Reshaping a nanobody against ribosomal protein bS6

The target is bS6, a protein of the small ribosomal subunit, from bacteria of the Microgenomates group. The binder is a nanobody of 115 residues.

Target sequence: MINTFPFVMIITMRSYELTLILNAGLDKSSQEKVLTKIKKIIDDSGGKMGKVEEWGKRQLSYPIKKQKEGVYLLLTLELEGKEAKKIEEKLKLEESVLRHLLIRKE

Starting nanobody: EVQLVESGGGLVQTGDSLRLSCAASGSNSDPPLMAWFRQAPGKQRELVARVIFEDLIEYADFAKVRFTISRDTAKQTVYLQMSSLRPEDTAVYYCAVGQSLGRYWGQGTQVTVSS

The site lies mainly on the target's strands, where nonpolar and aromatic residues such as Ile21, Trp55, Tyr72, Leu101 and Ile103 mix with the charged Glu17 and Arg99. The starting nanobody meets this surface with its first two binding loops, CDR1 and CDR2. Residues are numbered sequentially along each chain, without an antibody numbering scheme.

All structures and all shifts in binding described here come from computation, and none has been checked by experiment. Each round makes one replacement in the parent sequence, meaning the best design so far, and is judged against it.

1. F53Y is predicted to be damaging. In the parent, Phe53 of CDR2 rests against the target's Ile21, Arg99 and Leu101. Tyrosine adds only a hydroxyl, which may be unwelcome in these largely nonpolar surroundings, but the variant cannot be placed reliably enough to tell. Phenylalanine stays.

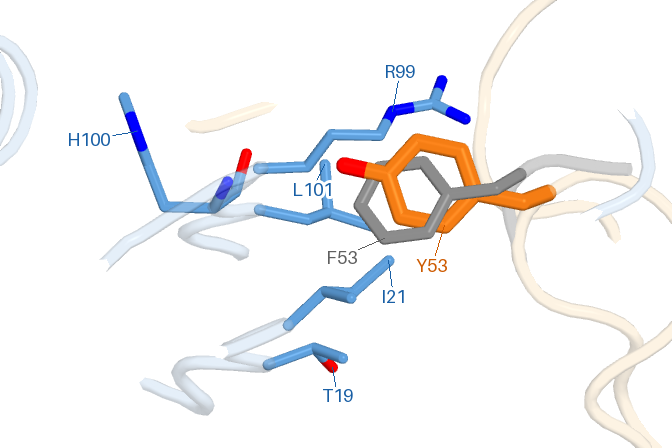
F53Y near target Thr19, Ile21, Arg99, His100 and Leu101, with the old side chain gray, the new one orange and target residues blue. Dashes in these pictures mark polar contacts in a single prediction; the discussion ignores those that don't recur across predictions.

2. G102R, in CDR3, is predicted to be advantageous. The glycine has no stable contact with the target, and the arginine only grazes target Ile103. Next door, however, the binder's Leu101 now settles against Ala84, Lys85 and Glu88 on a target helix. The benefit may therefore be indirect, coming from how the loop sits. This variant becomes the parent sequence.

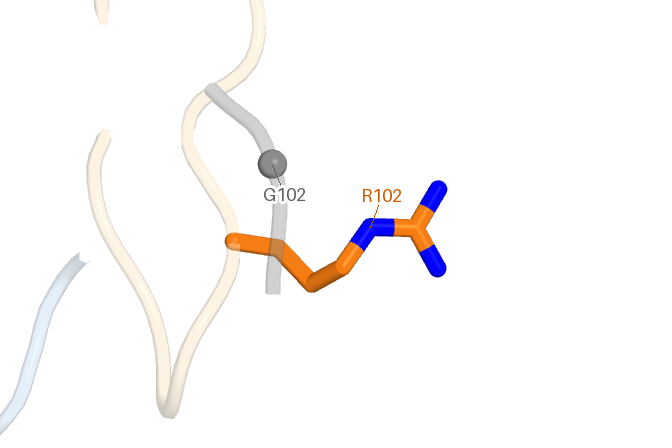
G102R, with the old binder overlaid on the new pose and no target residue near enough to draw.

3. F53I is predicted to be damaging. In the new parent, the binder's Phe53 reaches target Thr19, Tyr72 and His100 as well as Ile21, Arg99 and Leu101. Isoleucine keeps only the latter group, and hydrogen bonds to target Tyr72 and Glu88 disappear elsewhere. A branched chain apparently cannot cover the same area as a flat ring, so it is dropped.

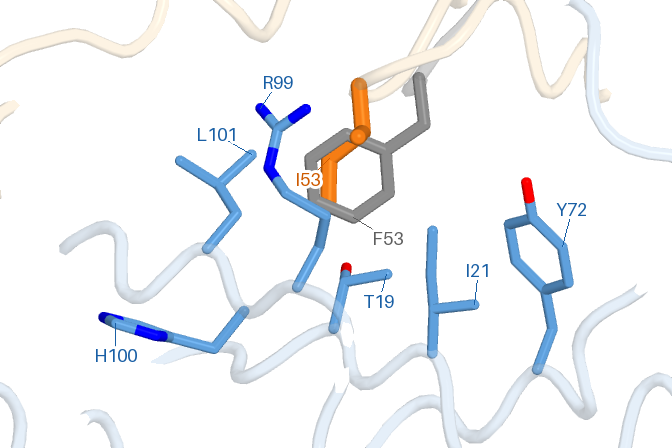
F53I among target Thr19, Ile21, Tyr72, Arg99, His100 and Leu101.

4. P32Y is predicted to be tolerated, with no clear gain or loss. Proline and tyrosine both lean on target Leu101 from this CDR1 position, and the larger ring finds no new partner. The binder's Asp55 loses its hydrogen bond to target Tyr72, at no evident overall cost. The parent keeps proline.

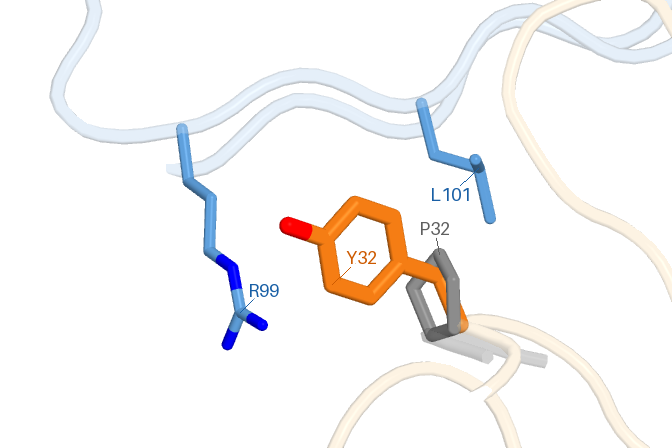
P32Y beside target Arg99 and Leu101.

5. F53Y, now tried with Arg102 in the binder, is again predicted to be damaging. This time the contacts can be read: tyrosine holds target Ile21 and Arg99 but lets go of Thr19, Tyr72, His100 and Leu101. The binder's Ile52 also leaves Thr19, while its Trp105 picks up target Glu106. The hydroxyl probably keeps the ring from seating properly, and the replacement is discarded.

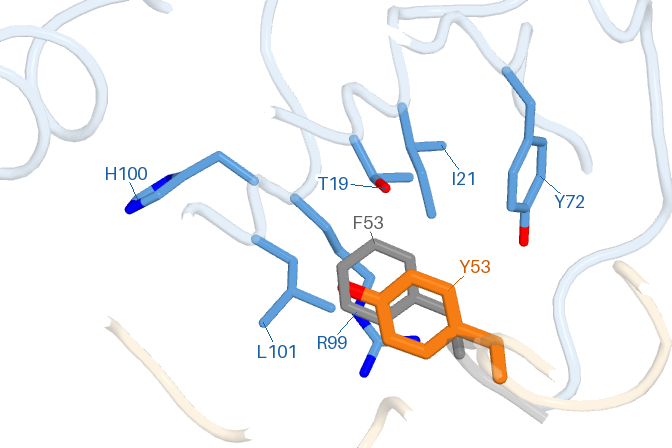
F53Y in the Arg102 background, with target Thr19, Ile21, Tyr72, Arg99, His100 and Leu101.

6. For R102Y, the prediction is strongly damaging. The binder's arginine merely brushes target Ile103, and tyrosine makes no lasting contact at all. So small a difference in contacts does not account for so large a drop, although it suggests that bulk alone is not what this position needs. Arginine remains.

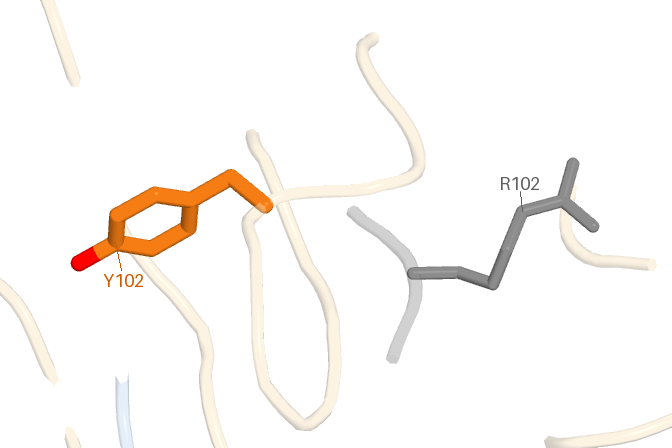
R102Y, with the old binder superimposed on the new pose and no target residue within drawing range.

7. D55T, in CDR2, is predicted to be advantageous. The binder's aspartate hydrogen-bonds to target Tyr72 and has a backbone-mediated bond with target Arg58; threonine keeps only the Tyr72 bond. Meanwhile the binder's Glu54 gains a hydrogen bond to target Ser61, and its Leu33 gains contact with target Leu101. A small, neutral polar residue may let the loop settle better. The parent now carries G102R+D55T.

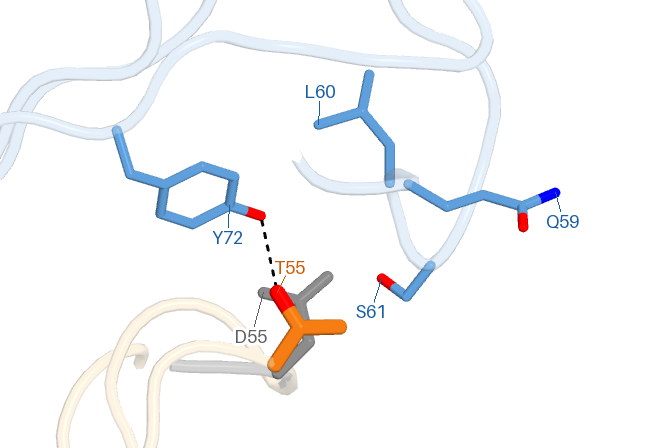
D55T beside target Gln59, Leu60, Ser61 and Tyr72.

8. Removing a CDR3 side chain with L101G is predicted to be damaging. The binder's leucine lies against target Ala84, Lys85, Glu88 and Leu102, and its backbone hydrogen-bonds to that of Leu102. Glycine preserves the backbone bond but none of the packing, and the binder's Leu33 slips off target Ile103. Backbone pairing alone seems insufficient, so leucine stays.

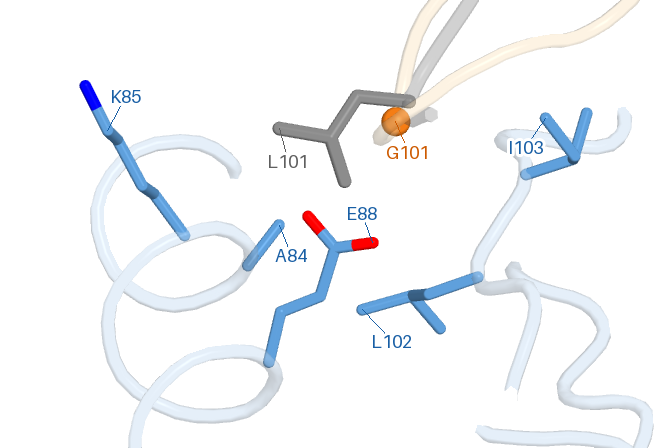
L101G facing target Ala84, Lys85, Glu88, Leu102 and Ile103.

9. F53H is predicted to be severely damaging. Histidine still touches target Ile21, Arg99 and Leu101, but lacks phenylalanine's reach to Thr19, Tyr72 and His100. The binder's neighboring Glu54 also loses its hold on target Ser61 and its salt bridge to Arg99. A smaller, more polar ring appears to unsettle this stretch of CDR2, and it is not kept.

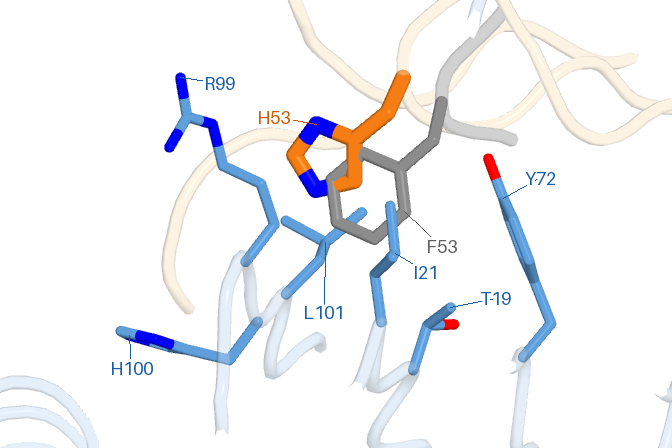
F53H surrounded by target Thr19, Ile21, Tyr72, Arg99, His100 and Leu101.

10. L101E is also predicted to be damaging. Glutamate retains the backbone bond to target Leu102, but of leucine's packing partners only Ala84 remains. Its negative charge sits close to target Glu88, and the binder's Ser100 loses its hydrogen bond to that residue. Charge repulsion and poorer packing are the likely causes. The parent is unchanged.

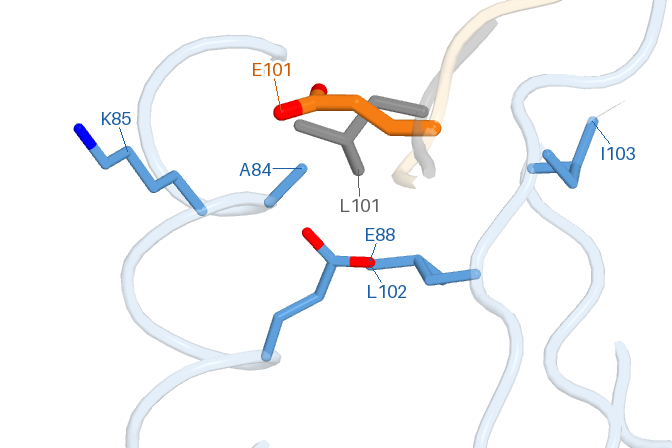
L101E near target Ala84, Lys85, Glu88, Leu102 and Ile103.

11. With F53V, the predicted effect is heavily damaging. Of the broad patch under the binder's phenylalanine, valine reaches only target Ile21 and Arg99. The binder's Leu33 also comes away from target Leu101 and Ile103. As with isoleucine, being hydrophobic seems not to be enough without the ring's size and shape. Phenylalanine is retained.

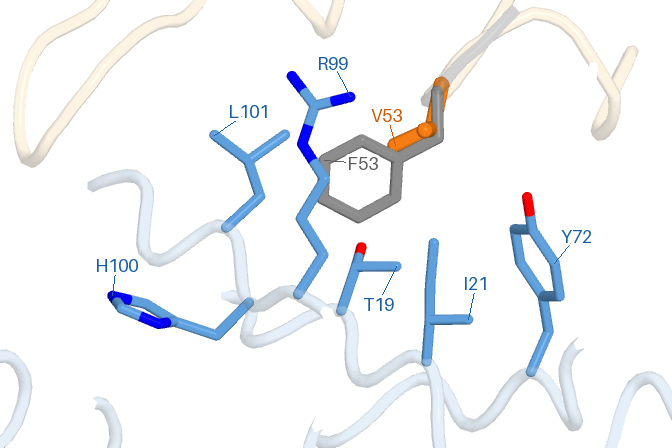
F53V with target Thr19, Ile21, Tyr72, Arg99, His100 and Leu101.

12. P32V is predicted to be damaging, and proline stays. Valine touches target Leu101 just as the binder's proline does, so the contacts offer no explanation. Losing proline's rigidity cannot be the whole story either, since tyrosine is tolerated here.

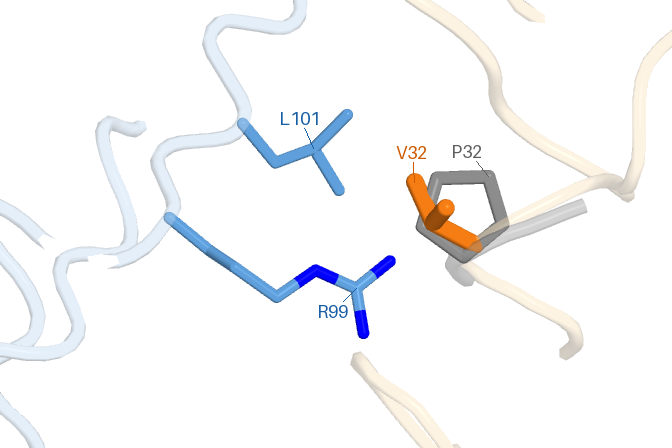
P32V next to target Arg99 and Leu101.

13. L101R is predicted to be tolerated, leaving the design about level with its parent. Like the binder's leucine, arginine lies along target Ala84, Lys85 and Glu88. It adds a salt bridge to Glu88 and a backbone bond to target Arg104, and keeps the backbone bond to Leu102. However, it no longer packs against Leu102, and the binder's Ser100 and Leu33 release target Glu88 and Ile103, respectively. Gains and losses seem to cancel, and leucine is kept.

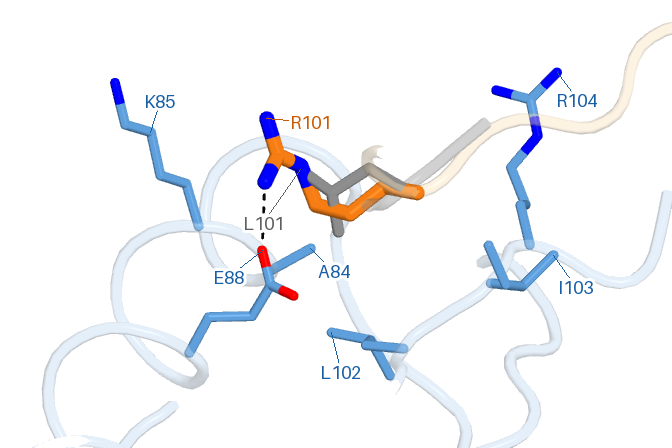
L101R beside target Ala84, Lys85, Glu88, Leu102, Ile103 and Arg104.

14. I52Y, in CDR2, is predicted to be very damaging. The binder's isoleucine touches only target Thr19, whereas tyrosine also reaches Trp55 and Leu101 and hydrogen-bonds to Glu17. Yet the binder's Phe53 loses target Tyr72 and His100, and its Leu33 loses target Leu101. The large ring probably makes its contacts by crowding out its neighbors, and it is set aside.

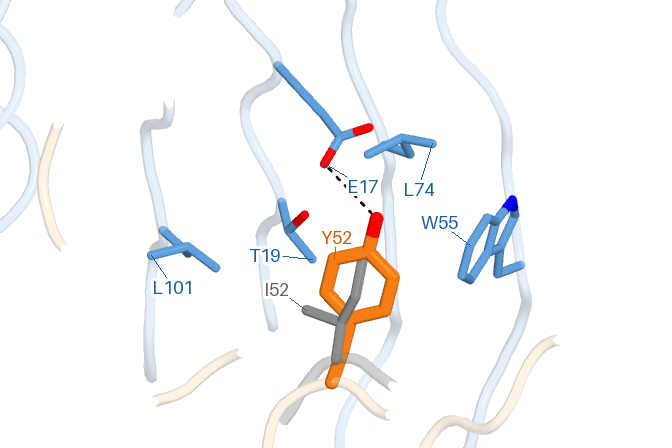
I52Y among target Glu17, Thr19, Trp55, Leu74 and Leu101.

15. The replacement E54I is predicted to be damaging. The binder's glutamate hydrogen-bonds to target Ser61 and forms a salt bridge with target Arg99. Isoleucine still rests against Ser61 but can make neither polar interaction, which plausibly explains the loss. Glutamate remains in the parent.

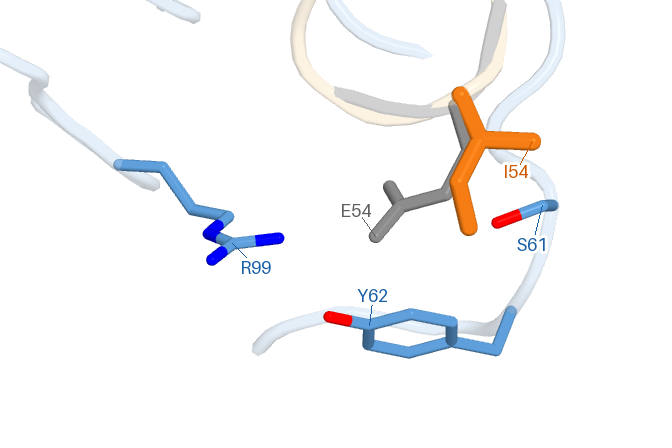
E54I near target Ser61, Tyr62 and Arg99.

16. Shortening a side chain with I52V is predicted to be damaging. Valine keeps isoleucine's contact with target Thr19, though farther off the binder's Arg103 loses target Ile103. Taken with the tyrosine result, this suggests a snug space that valine underfills and tyrosine overfills. Isoleucine stays.

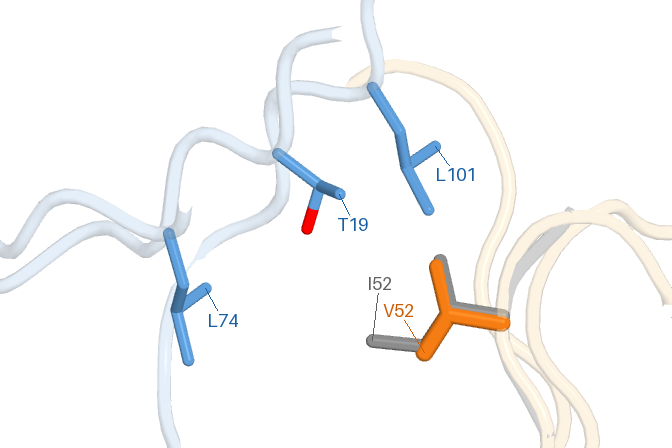
I52V with target Thr19, Leu74 and Leu101.

17. L33W, in CDR1, is predicted to be tolerated, with little net change. Tryptophan covers target Leu101 and Ile103 as leucine does and adds a hydrogen bond to Glu17. The binder's Arg103 also gains contacts with target Lys105 and the backbone of Arg104. There seems to be room for a larger residue, but the extra contacts bring no clear benefit, so leucine is retained.

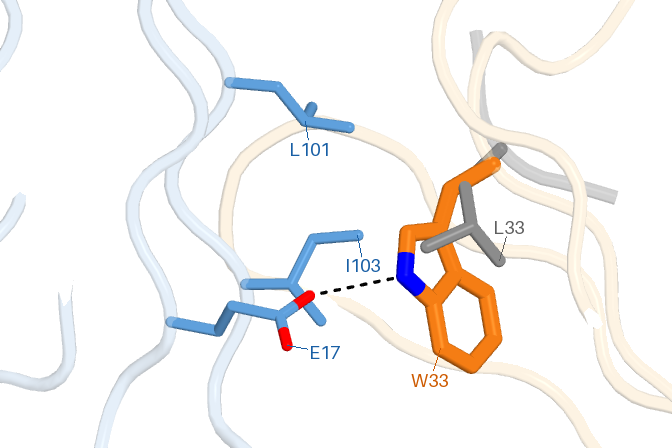
L33W against target Glu17, Leu101 and Ile103.

18. R102G, which reverses the round 2 replacement, is predicted to be strongly damaging. Both arginine and glycine make only glancing contact with target Ile103, but the binder's Leu33 now loses target Leu101. With glycine and tyrosine both faring poorly, arginine may contribute through loop shape or longer-range electrostatics; its direct contacts do not settle the question. It stays in the parent.

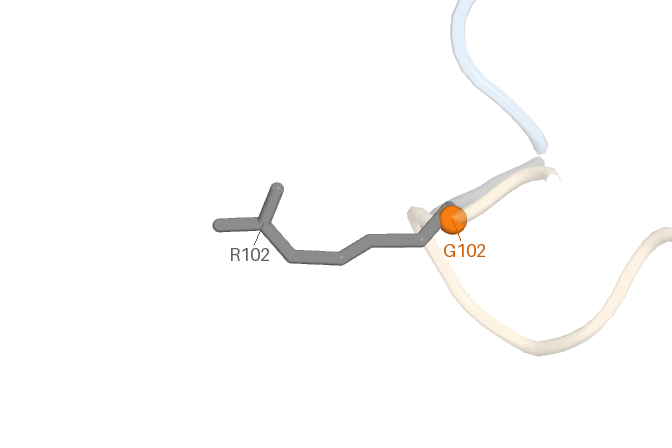
R102G, with no target residue close enough to be shown.

19. S100G, in CDR3, is predicted to be tolerated, scarcely changing the outcome. The binder gives up the serine's hydrogen bond to target Glu88, and its Leu33 leaves target Ile103. The backbone of its Leu101 switches partners from target Leu102 to Arg104. The loop appears able to adjust without the serine, but with nothing gained the parent stands.

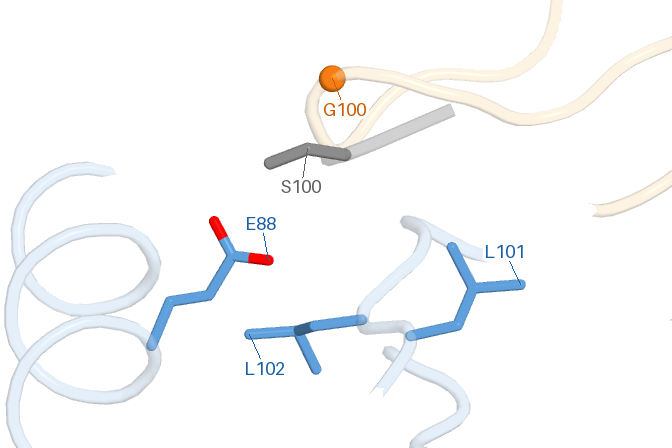
S100G near target Glu88, Leu101 and Leu102.

The best design overall is G102R+D55T. It is predicted to bind far better than the starting nanobody, although confidence in its modelled interface is only moderate.

Final nanobody: EVQLVESGGGLVQTGDSLRLSCAASGSNSDPPLMAWFRQAPGKQRELVARVIFETLIEYADFAKVRFTISRDTAKQTVYLQMSSLRPEDTAVYYCAVGQSLRRYWGQGTQVTVSS

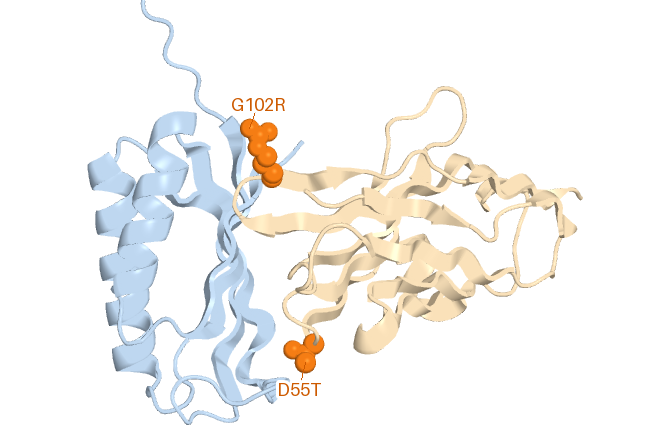
The final complex, with the target pale blue, the binder pale orange and side chains that differ from the start as orange spheres.

For this target, the predictions favor a closely fitted CDR2. Its center is the binder's Phe53, spread over the target patch around Ile21, Arg99 and Leu101, where tyrosine, histidine, isoleucine and valine all do worse. Around it, the binder does best with the medium-sized Ile52 against target Thr19, the acidic Glu54 facing target Ser61 and Arg99, and the neutral Thr55 bonding to target Tyr72. The binder's Arg50 also pairs with target Glu17, and its Leu56 rests on target Trp55 and Tyr72, though neither position is varied here.

In CDR3, the predictions favor a side chain at binder position 101 that can lie along the target helix, either leucine or arginine, and they favor arginine at 102 despite its minimal direct contact. Binder position 100 can do without its serine. In CDR1, position 33 accepts leucine or tryptophan over target Leu101 and Ile103, and position 32 accepts proline or tyrosine but does worse with valine.

The modelled results argue against removing the side chain at binder position 101 or 102, placing an acid beside target Glu88, giving up the polar contacts at binder position 54, and enlarging position 52 to gain contacts at its neighbors' expense.